Designing a minibinder against an eL8/eL30-family protein

The target is a protein from Bacillales that contains a ribosomal protein eL8/eL30/eS12/Gadd45 domain. Its binding site is a mostly helical surface, where nonpolar side chains lie among positively charged ones.

Target sequence: MSNDGKLLSLLGLCQRAGQLITGEELVLAAIRKQELSMVILAGDASSNTEKKIKDKCGYYKIPVYQTSDRFALGQAIGKETRVAIGIRSEGFAKKIAALLSQ

The starting design is a 78-residue helical minibinder: SKIRILVILIRAAAESGDNRLIRRYLRELINEIASGDLGASERRVIARALREIMDEVENRYLRDILQQIIDYLDDDDD

The two are predicted to dock like this:
Amino acid sequence: MSNDGKLLSLLGLCQRAGQLITGEELVLAAIRKQELSMVILAGDASSNTEKKIKDKCGYYKIPVYQTSDRFALGQAIGKETRVAIGIRSEGFAKKIAALLSQ
Amino acid sequence: SKIRILVILIRAAAESGDNRLIRRYLRELINEIASGDLGASERRVIARALREIMDEVENRYLRDILQQIIDYLDDDDD
């Protein structure tokens, strides 16, 4: 399985475990509350969304990774599209970070 | 280990046909798998046990979750 396929598989499991927060405003709120271990941002996010999420993650020192696209991310978690995904779980975040650093 | 205990609990819930317990323990199992690093032999043992459990589960939603976990464990990335 490719690293991209492994990422999407992990996101699917994370959704099944109830460990995802999605939607730009909900993710921004969760960043401010320091409820997230990581943020995944779609590679095709608008420049406005990208700036908002990256600035907030930088301020609150939450890792952000930009990868894939909104359709692949949405499909991985059983939705149509998703631009921003917050991950609450430290365990999932560690595994995803290790995968993305390859 | 907690993962082994959860597999035992899932098996018992599947044998009793208790779909609510199966779902609850599957969520806990996923979180435990995410929290640790499993070696290849551990992954194979767990995946085999989950395949056996899936033979006893009729609920399609639960079978889909079981299959997702098995597919993750079968990933050969040692």
């Amino acid at each position: 399985m490719s690293n991209d396929g492994k990422l999407l598989s992990l996101l699917g499991l994370c959704q099944r475990a109830g460990q995802l927060i999605t939607g730009e405003e909900l993710v921004l709120a969760a960043i401010r509350k320091q409820e997230l271990s990581m943020v995944i941002l779609a590679g095709d996010a608008s420049s406005n969304t990208e700036k908002k999420i990256k600035d907030k993650c930088g301020y609150y020192k939450i890792p952000v990774y930009q990868t894939s696209d909104r359709f692949a991310l949405g499909q991985a978690i059983g939705k149509e599209t998703r631009v921003a995904i917050g991950i609450r779980s430290e365990g999932f975040a560690k595994k995803i970070a290790a995968l993305l650093s390859q | 280990s907690k993962i082994r205990i959860l597999v035992i609990l899932i098996r018992a819930a599947a044998e009793s046909g208790d779909n609510r317990l199966i779902r609850r323990y599957l969520r806990e199992l996923i979180n435990e798998i995410a929290s640790g690093d499993l070696g290849a032999s551990e992954r194979r043992v767990i995946a085999r046990a989950l395949r056996e459990i899936m033979d006893e589960v009729e609920n399609r939603y639960l079978r889909d979750i079981l299959q997702q976990i098995i597919d993750y464990l079968d990933d050969d990335d040692d």

All structures and binding effects described here are inferred by computation, not observed in experiments.

At the start, binder helix 2 lays R27, I30 and A34 against a patch formed by target L13, A17 and F92. In the following loop, binder G36 and D37 engage target K95. Helix 4 brings I65 and Q68 to target R16, and Y72 to target L10 and L13. Each variant is made from the running best and compared with it.

Variant 1 is I65T/Q68L. Both original residues pack against target R16, and Q68 also hydrogen bonds to it. The modelled interaction gets stronger, and this becomes the running best. T65 now supplies a hydrogen bond to the arginine, L68 packs on target L13 and R16, and binder Y61 joins in against R16. The swaps probably divide the work well, with a hydroxyl for the arginine and a nonpolar side chain for the leucine.

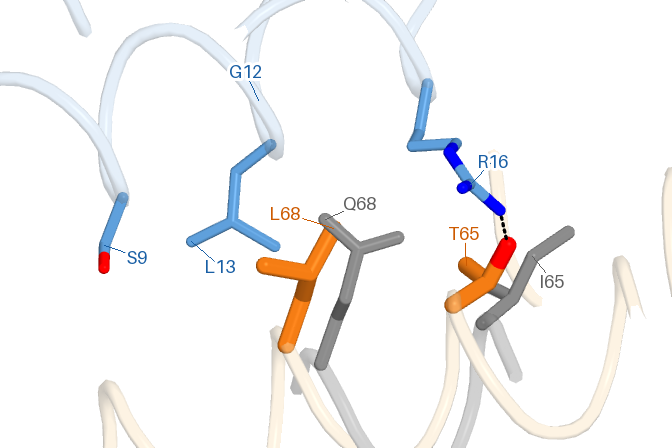
I65T/Q68L beside target S9, G12, L13 and R16, with old side chains in gray, new ones in orange and target residues in blue. These views use one predicted model apiece and draw its polar contacts as dashes; a bond that most other predictions lack is treated as absent in the text.

Variant 2, I30S/L68F, changes two residues that touch target L13 and R16, with I30 also reaching A17 and F92. It ranks far worse, and no reliable bound arrangement emerges. Serine may be too polar for this patch, or phenylalanine too bulky.

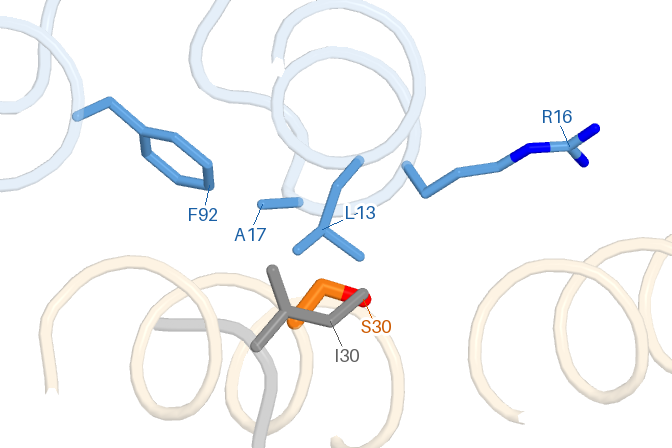
I30S with target L13, R16, A17 and F92.

In variant 3, I30L/T65L, leucines replace the same isoleucine and the threonine that bonds to target R16. The modelled interface deteriorates sharply, leaving the binder's placement uncertain. Leucine cannot make threonine's hydrogen bond, and it branches differently from isoleucine, so either swap could be responsible.

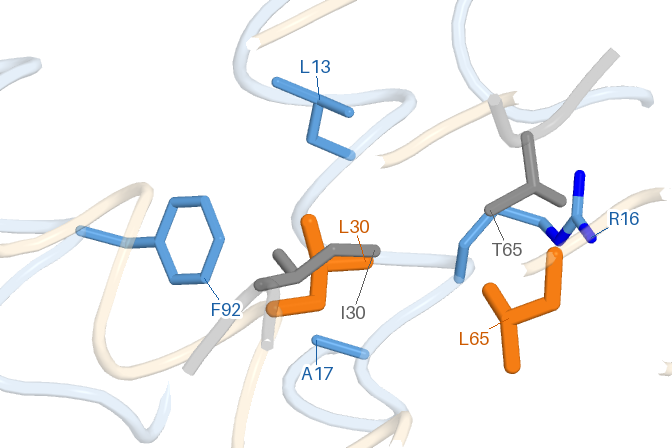
I30L/T65L with target L13, R16, A17 and F92.

Variant 4 is I30A/S35A, pairing the broadly contacting I30 with a serine that has no lasting target contact. It is predicted to be beneficial and is carried forward. A30 touches only target L13, A35 grazes G91, and binder N31 now packs against target Q19. A smaller residue at 30 may let helix 2 settle closer, although alanine at 35 could also help by favoring the helix.

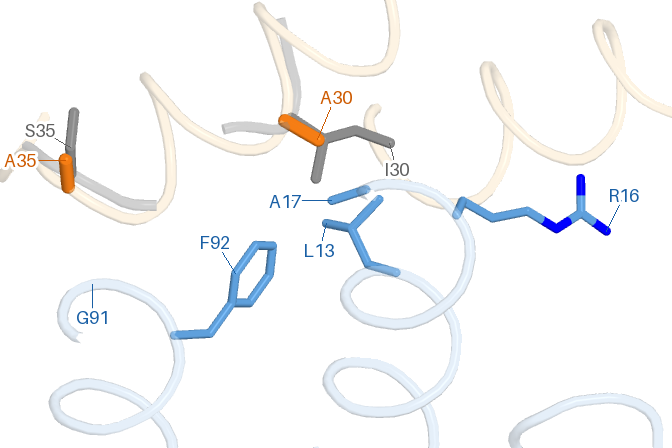
I30A/S35A with target L13, R16, A17, G91 and F92.

Variant 5, Y61F/D64N, alters two neighbors of target R16. Binder Y61 packs against it and hydrogen bonds to it through the backbone, while D64 only brushes it. The modelled interaction gets weaker. The contacts persist and so offer no explanation, though losing a hydroxyl or a negative charge near the arginine might matter.

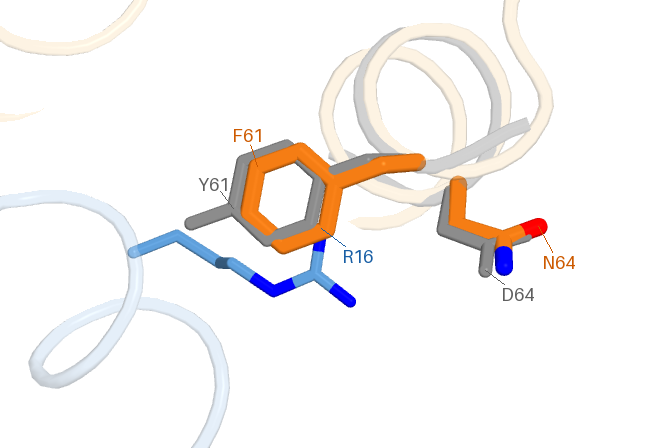
Y61F/D64N beside target R16.

Variant 6, D64E/L68W, lengthens that aspartate and enlarges the leucine lying on target L13 and R16. It is predicted to be strongly deleterious, and the binder cannot be placed with confidence. Both variants with an aromatic residue at 68 have fared badly, suggesting limited room, although each carries a second swap.

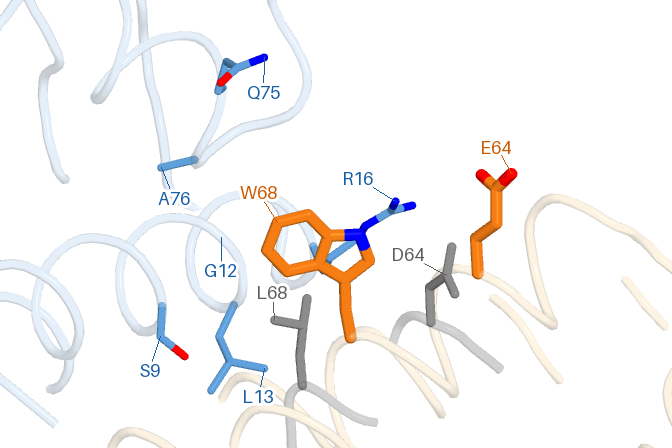
D64E/L68W with target S9, G12, L13 and R16.

Variant 7 is S16A/L62N, at binder positions in helices 1 and 4 that make no consistent contact with the target. It ranks better and becomes the running best. Neither new residue engages the target, so contacts do not account for the gain. An effect on the binder's own fold is possible.

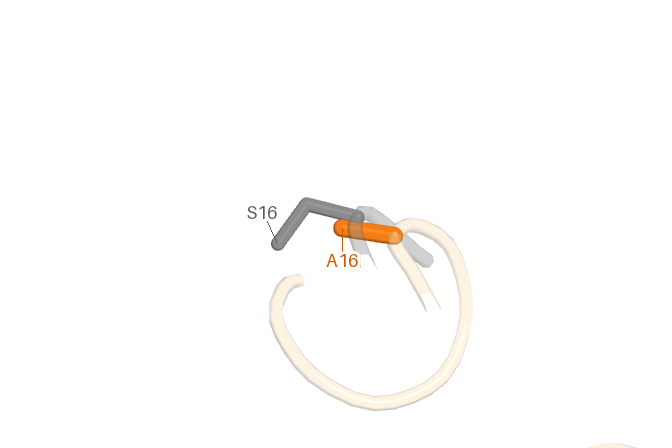
Binder S16A, with no target residue near enough to show.

Variant 8, R4E/R27K, reverses a charge away from the interface and shortens the arginine resting on target A17. The pair is predicted to be neutral and is not kept. K27 also rests on A17, presumably because lysine offers a similar hydrocarbon stem.

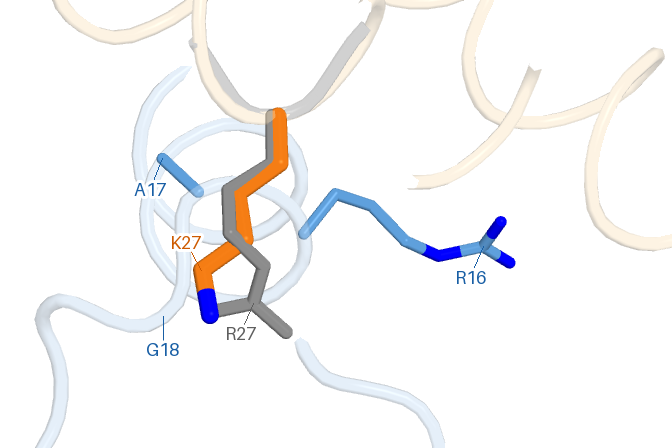
R27K with target R16, A17 and G18.

In variant 9, A30V/T65D, the swaps fall on the alanine touching target L13 and the threonine bonded to R16. The design ranks much worse and has no dependable docking position. Aspartate might seem a natural partner for arginine, but it lacks threonine's methyl group and is costly to bury. Valine may also crowd the space at 30.

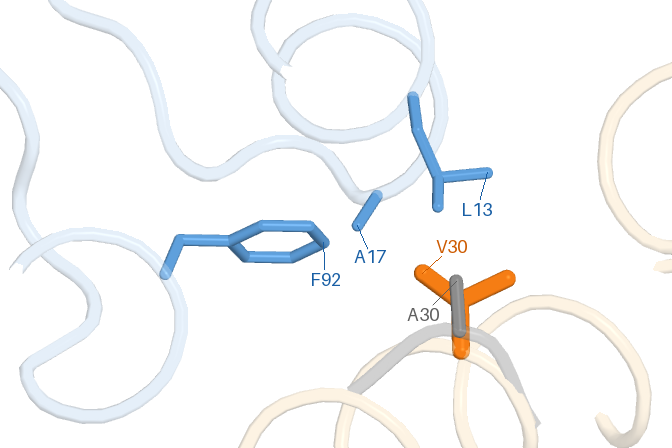
A30V with target L13, A17 and F92.

Variant 10 is Y72M/D75I. Binder Y72 packs on target L10, L13 and K95, and D75 on K6. The modelled interface improves, making this the running best. M72 keeps the tyrosine's partners and adds target F92, while I75 reaches L10 as well as K6. Flexible methionine and nonpolar isoleucine probably cover this hydrophobic surface more closely. The gain comes despite the loss of the bonds from binder G36 and D37 to target K95.

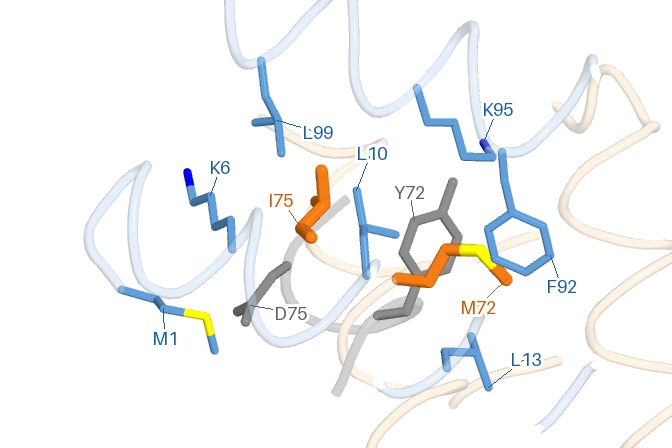
Y72M/D75I with target K6, L10, L13, F92 and K95.

Variant 11, Y61K/D76P, replaces the tyrosine against target R16 and an aspartate that forms a salt bridge with target K95. It is predicted to be deleterious. K61 retains the backbone hydrogen bond, but neither it nor T65 packs on R16, and P76 makes no lasting contact. New salt bridges from binder D64 to target R16 and binder D77 to target K95 do not compensate. Lost packing is a plausible cause, as is proline disturbing the helix end.

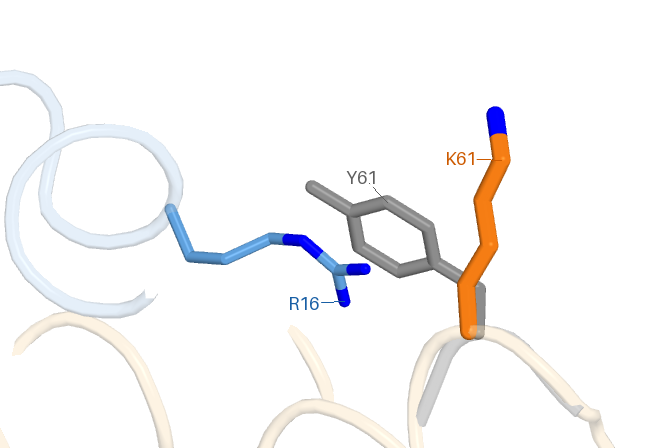
Y61K beside target R16.

Variant 12 applies R4E/R27K to the present running best, where binder R4 is still clear of the target and R27 lies on target A17. The ranking is essentially unchanged, and the swaps are set aside. Lysine again preserves the contact.

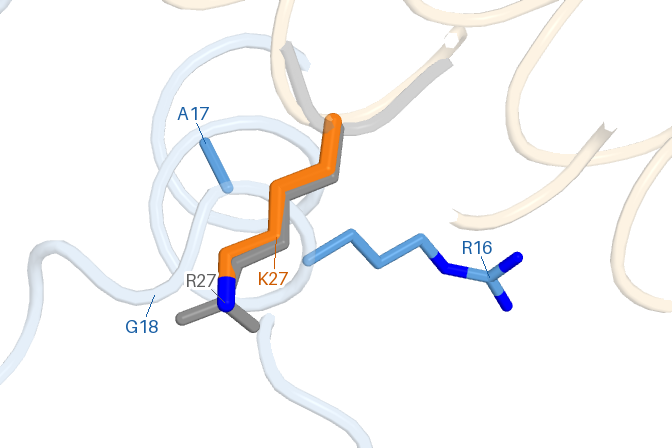
R27K near target R16, A17 and G18.

Variant 13 is N31Q/D76Y. Binder N31 hydrogen bonds to target Q19 and the backbone of A17, and D76 pairs with K95. The modelled interaction gets much weaker. Q31 still packs on Q19 but makes neither hydrogen bond, and Y76 hardly reaches K95. Binder M72 loses target F92 and K95, although G36 regains its bond to K95. Glutamine has the same amide as asparagine, but its extra carbon probably puts that group out of register. The tyrosine may add to the damage.

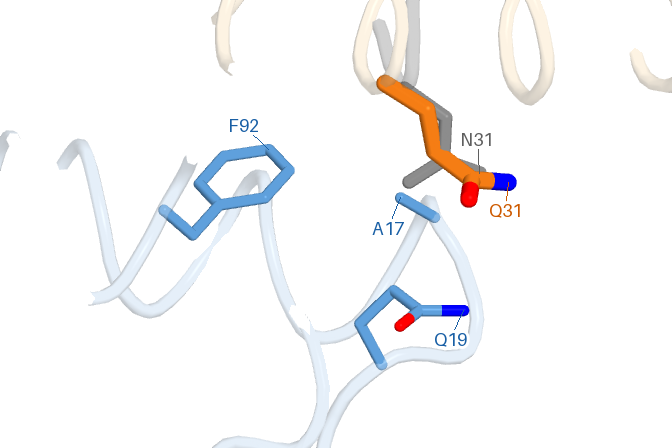
N31Q with target A17, Q19 and F92.

Variant 14, A30I/A34L, enlarges two alanines, the first on target L13 and the second on G91 and F92. The modelled interface deteriorates severely. I30 recovers its broad contacts, and L34 touches target F92 and K95. However, packing is lost between binder N31 and target Q19, binder I69 and target L13, and binder M72 and target F92. The larger side chains seem to prop the proteins apart, gaining local contacts at their neighbors' expense.

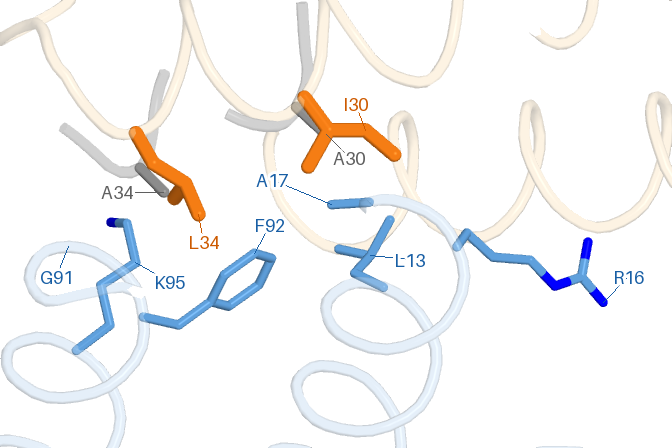
A30I/A34L with target L13, R16, A17, G91, F92 and K95.

Variant 15, R27K/D78N, changes the arginine on target A17 and the terminal aspartate that pairs with target K6. The predicted effect is negligible, and the running best stands. K27 keeps its contact while N78 lets go, suggesting that this salt bridge at the chain's end contributes little.

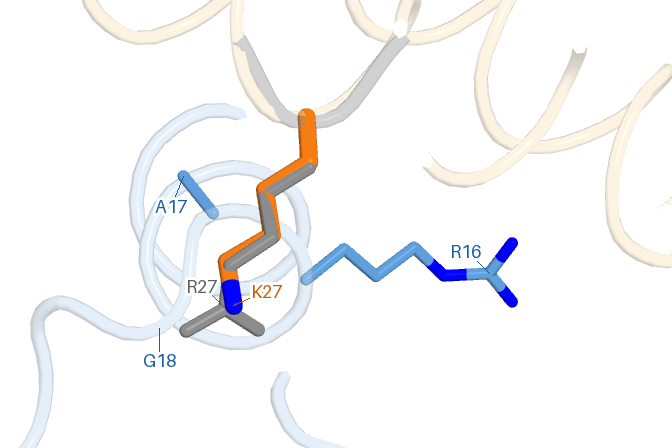
R27K alongside target R16, A17 and G18.

Variant 16 is R20A/R27K. Of these binder arginines, only R27 steadily touches the target, at A17. The design ranks about the same and is not adopted. The contacts at both positions are unchanged, so the long side chain at 20 appears dispensable.

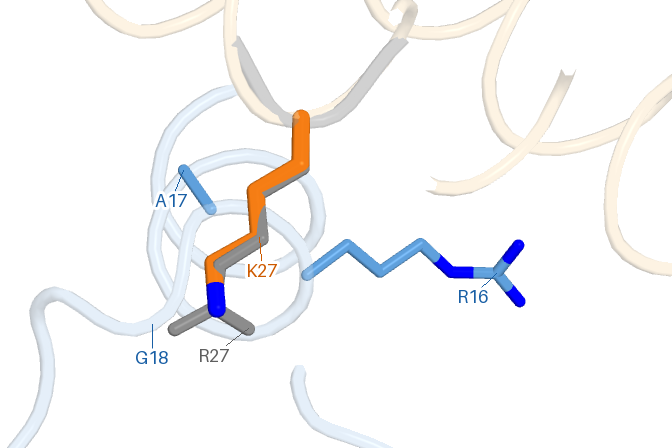
R27K and the nearby target residues R16, A17 and G18.

Variant 17, R27L/A30M, replaces the residues lying on target A17 and L13, respectively. It is predicted to be highly deleterious. L27 still touches A17, M30 spreads over target L13, R16 and A17, and binder D64 gains a salt bridge to R16. Yet binder N31 loses both its hydrogen bonds and its packing. As in variant 14, bulk at 30 may displace this neighbor, though a role for L27 cannot be excluded.

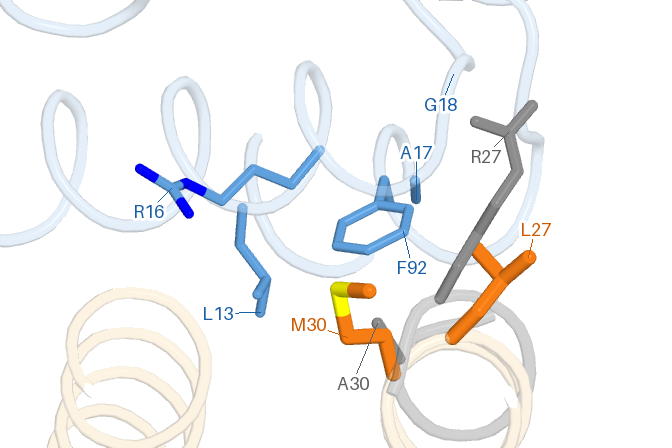
R27L/A30M with target L13, R16, A17, G18 and F92.

Variant 18, R27K/D76M, involves the contact with target A17 and the salt bridge to target K95. The modelled interaction holds steady, and the running best is retained. M76 packs on K95 as M72 leaves it, and the backbones of binder A34 and G36 hydrogen bond to that lysine. This salt bridge thus looks replaceable, so its loss alone is unlikely to explain variants 11 and 13.

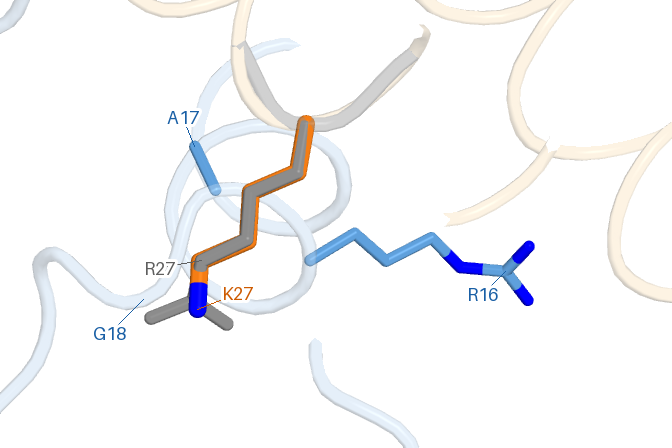
R27K next to target R16, A17 and G18.

Variant 19 is A30Y/T65Q, enlarging the alanine on target L13 and the threonine bonded to R16. It ranks far worse, with no trustworthy model of the complex. Tyrosine probably cannot fit at 30, and glutamine may be too long to stand in for threonine.

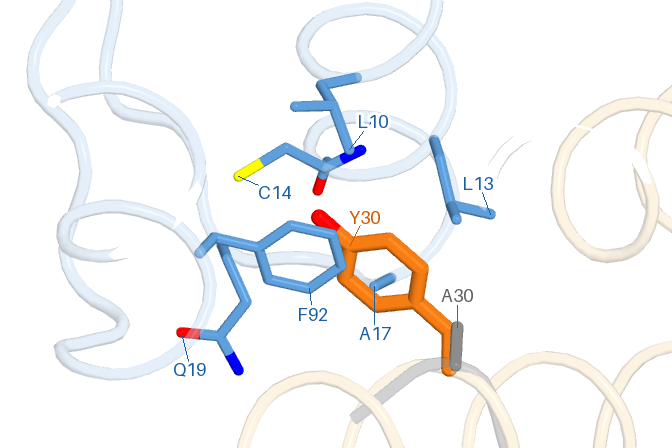
A30Y overlaid on the earlier design's pose, with target L10, L13, C14, A17, Q19 and F92.

The best design overall is variant 10, which carries S16A/I30A/S35A/L62N/I65T/Q68L/Y72M/D75I. It ranks far better than the start, and its interface is predicted with confidence.

Final sequence: SKIRILVILIRAAAEAGDNRLIRRYLRELANEIAAGDLGASERRVIARALREIMDEVENRYNRDTLQLIIDMLDIDDD

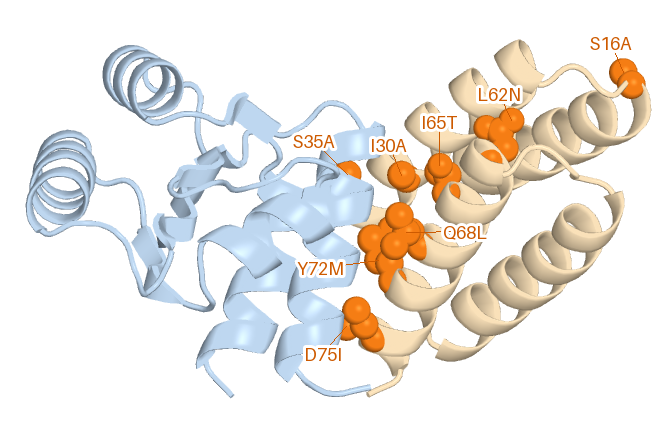
The final complex, with the target in pale blue, the binder in pale orange and side chains that differ from the start as orange spheres.

For this target, the predictions favor close, nonaromatic packing over the hydrophobic patch at L10, L13 and F92. Binder L68, I69, M72 and I75 provide it from helix 4, while small residues at 30 and 34 appear to let helix 2 lie close. Short polar side chains suit the patch's border: binder N31 for target Q19 and the A17 backbone, and binder T65 for target R16, with Y61 packing alongside. Binder position 27 accepts arginine or lysine, and the salt bridges from 76 and 78 seem optional.

The predictions disfavor enlarging binder positions 30 and 34, placing aromatic rings at 68, lengthening N31, and replacing T65 or Y61. Because the swaps come in pairs, these preferences are inferences, best supported where they recur, as at 30 and 65. An added contact is expected to help only if the neighboring packing and hydrogen bonds that matter survive it.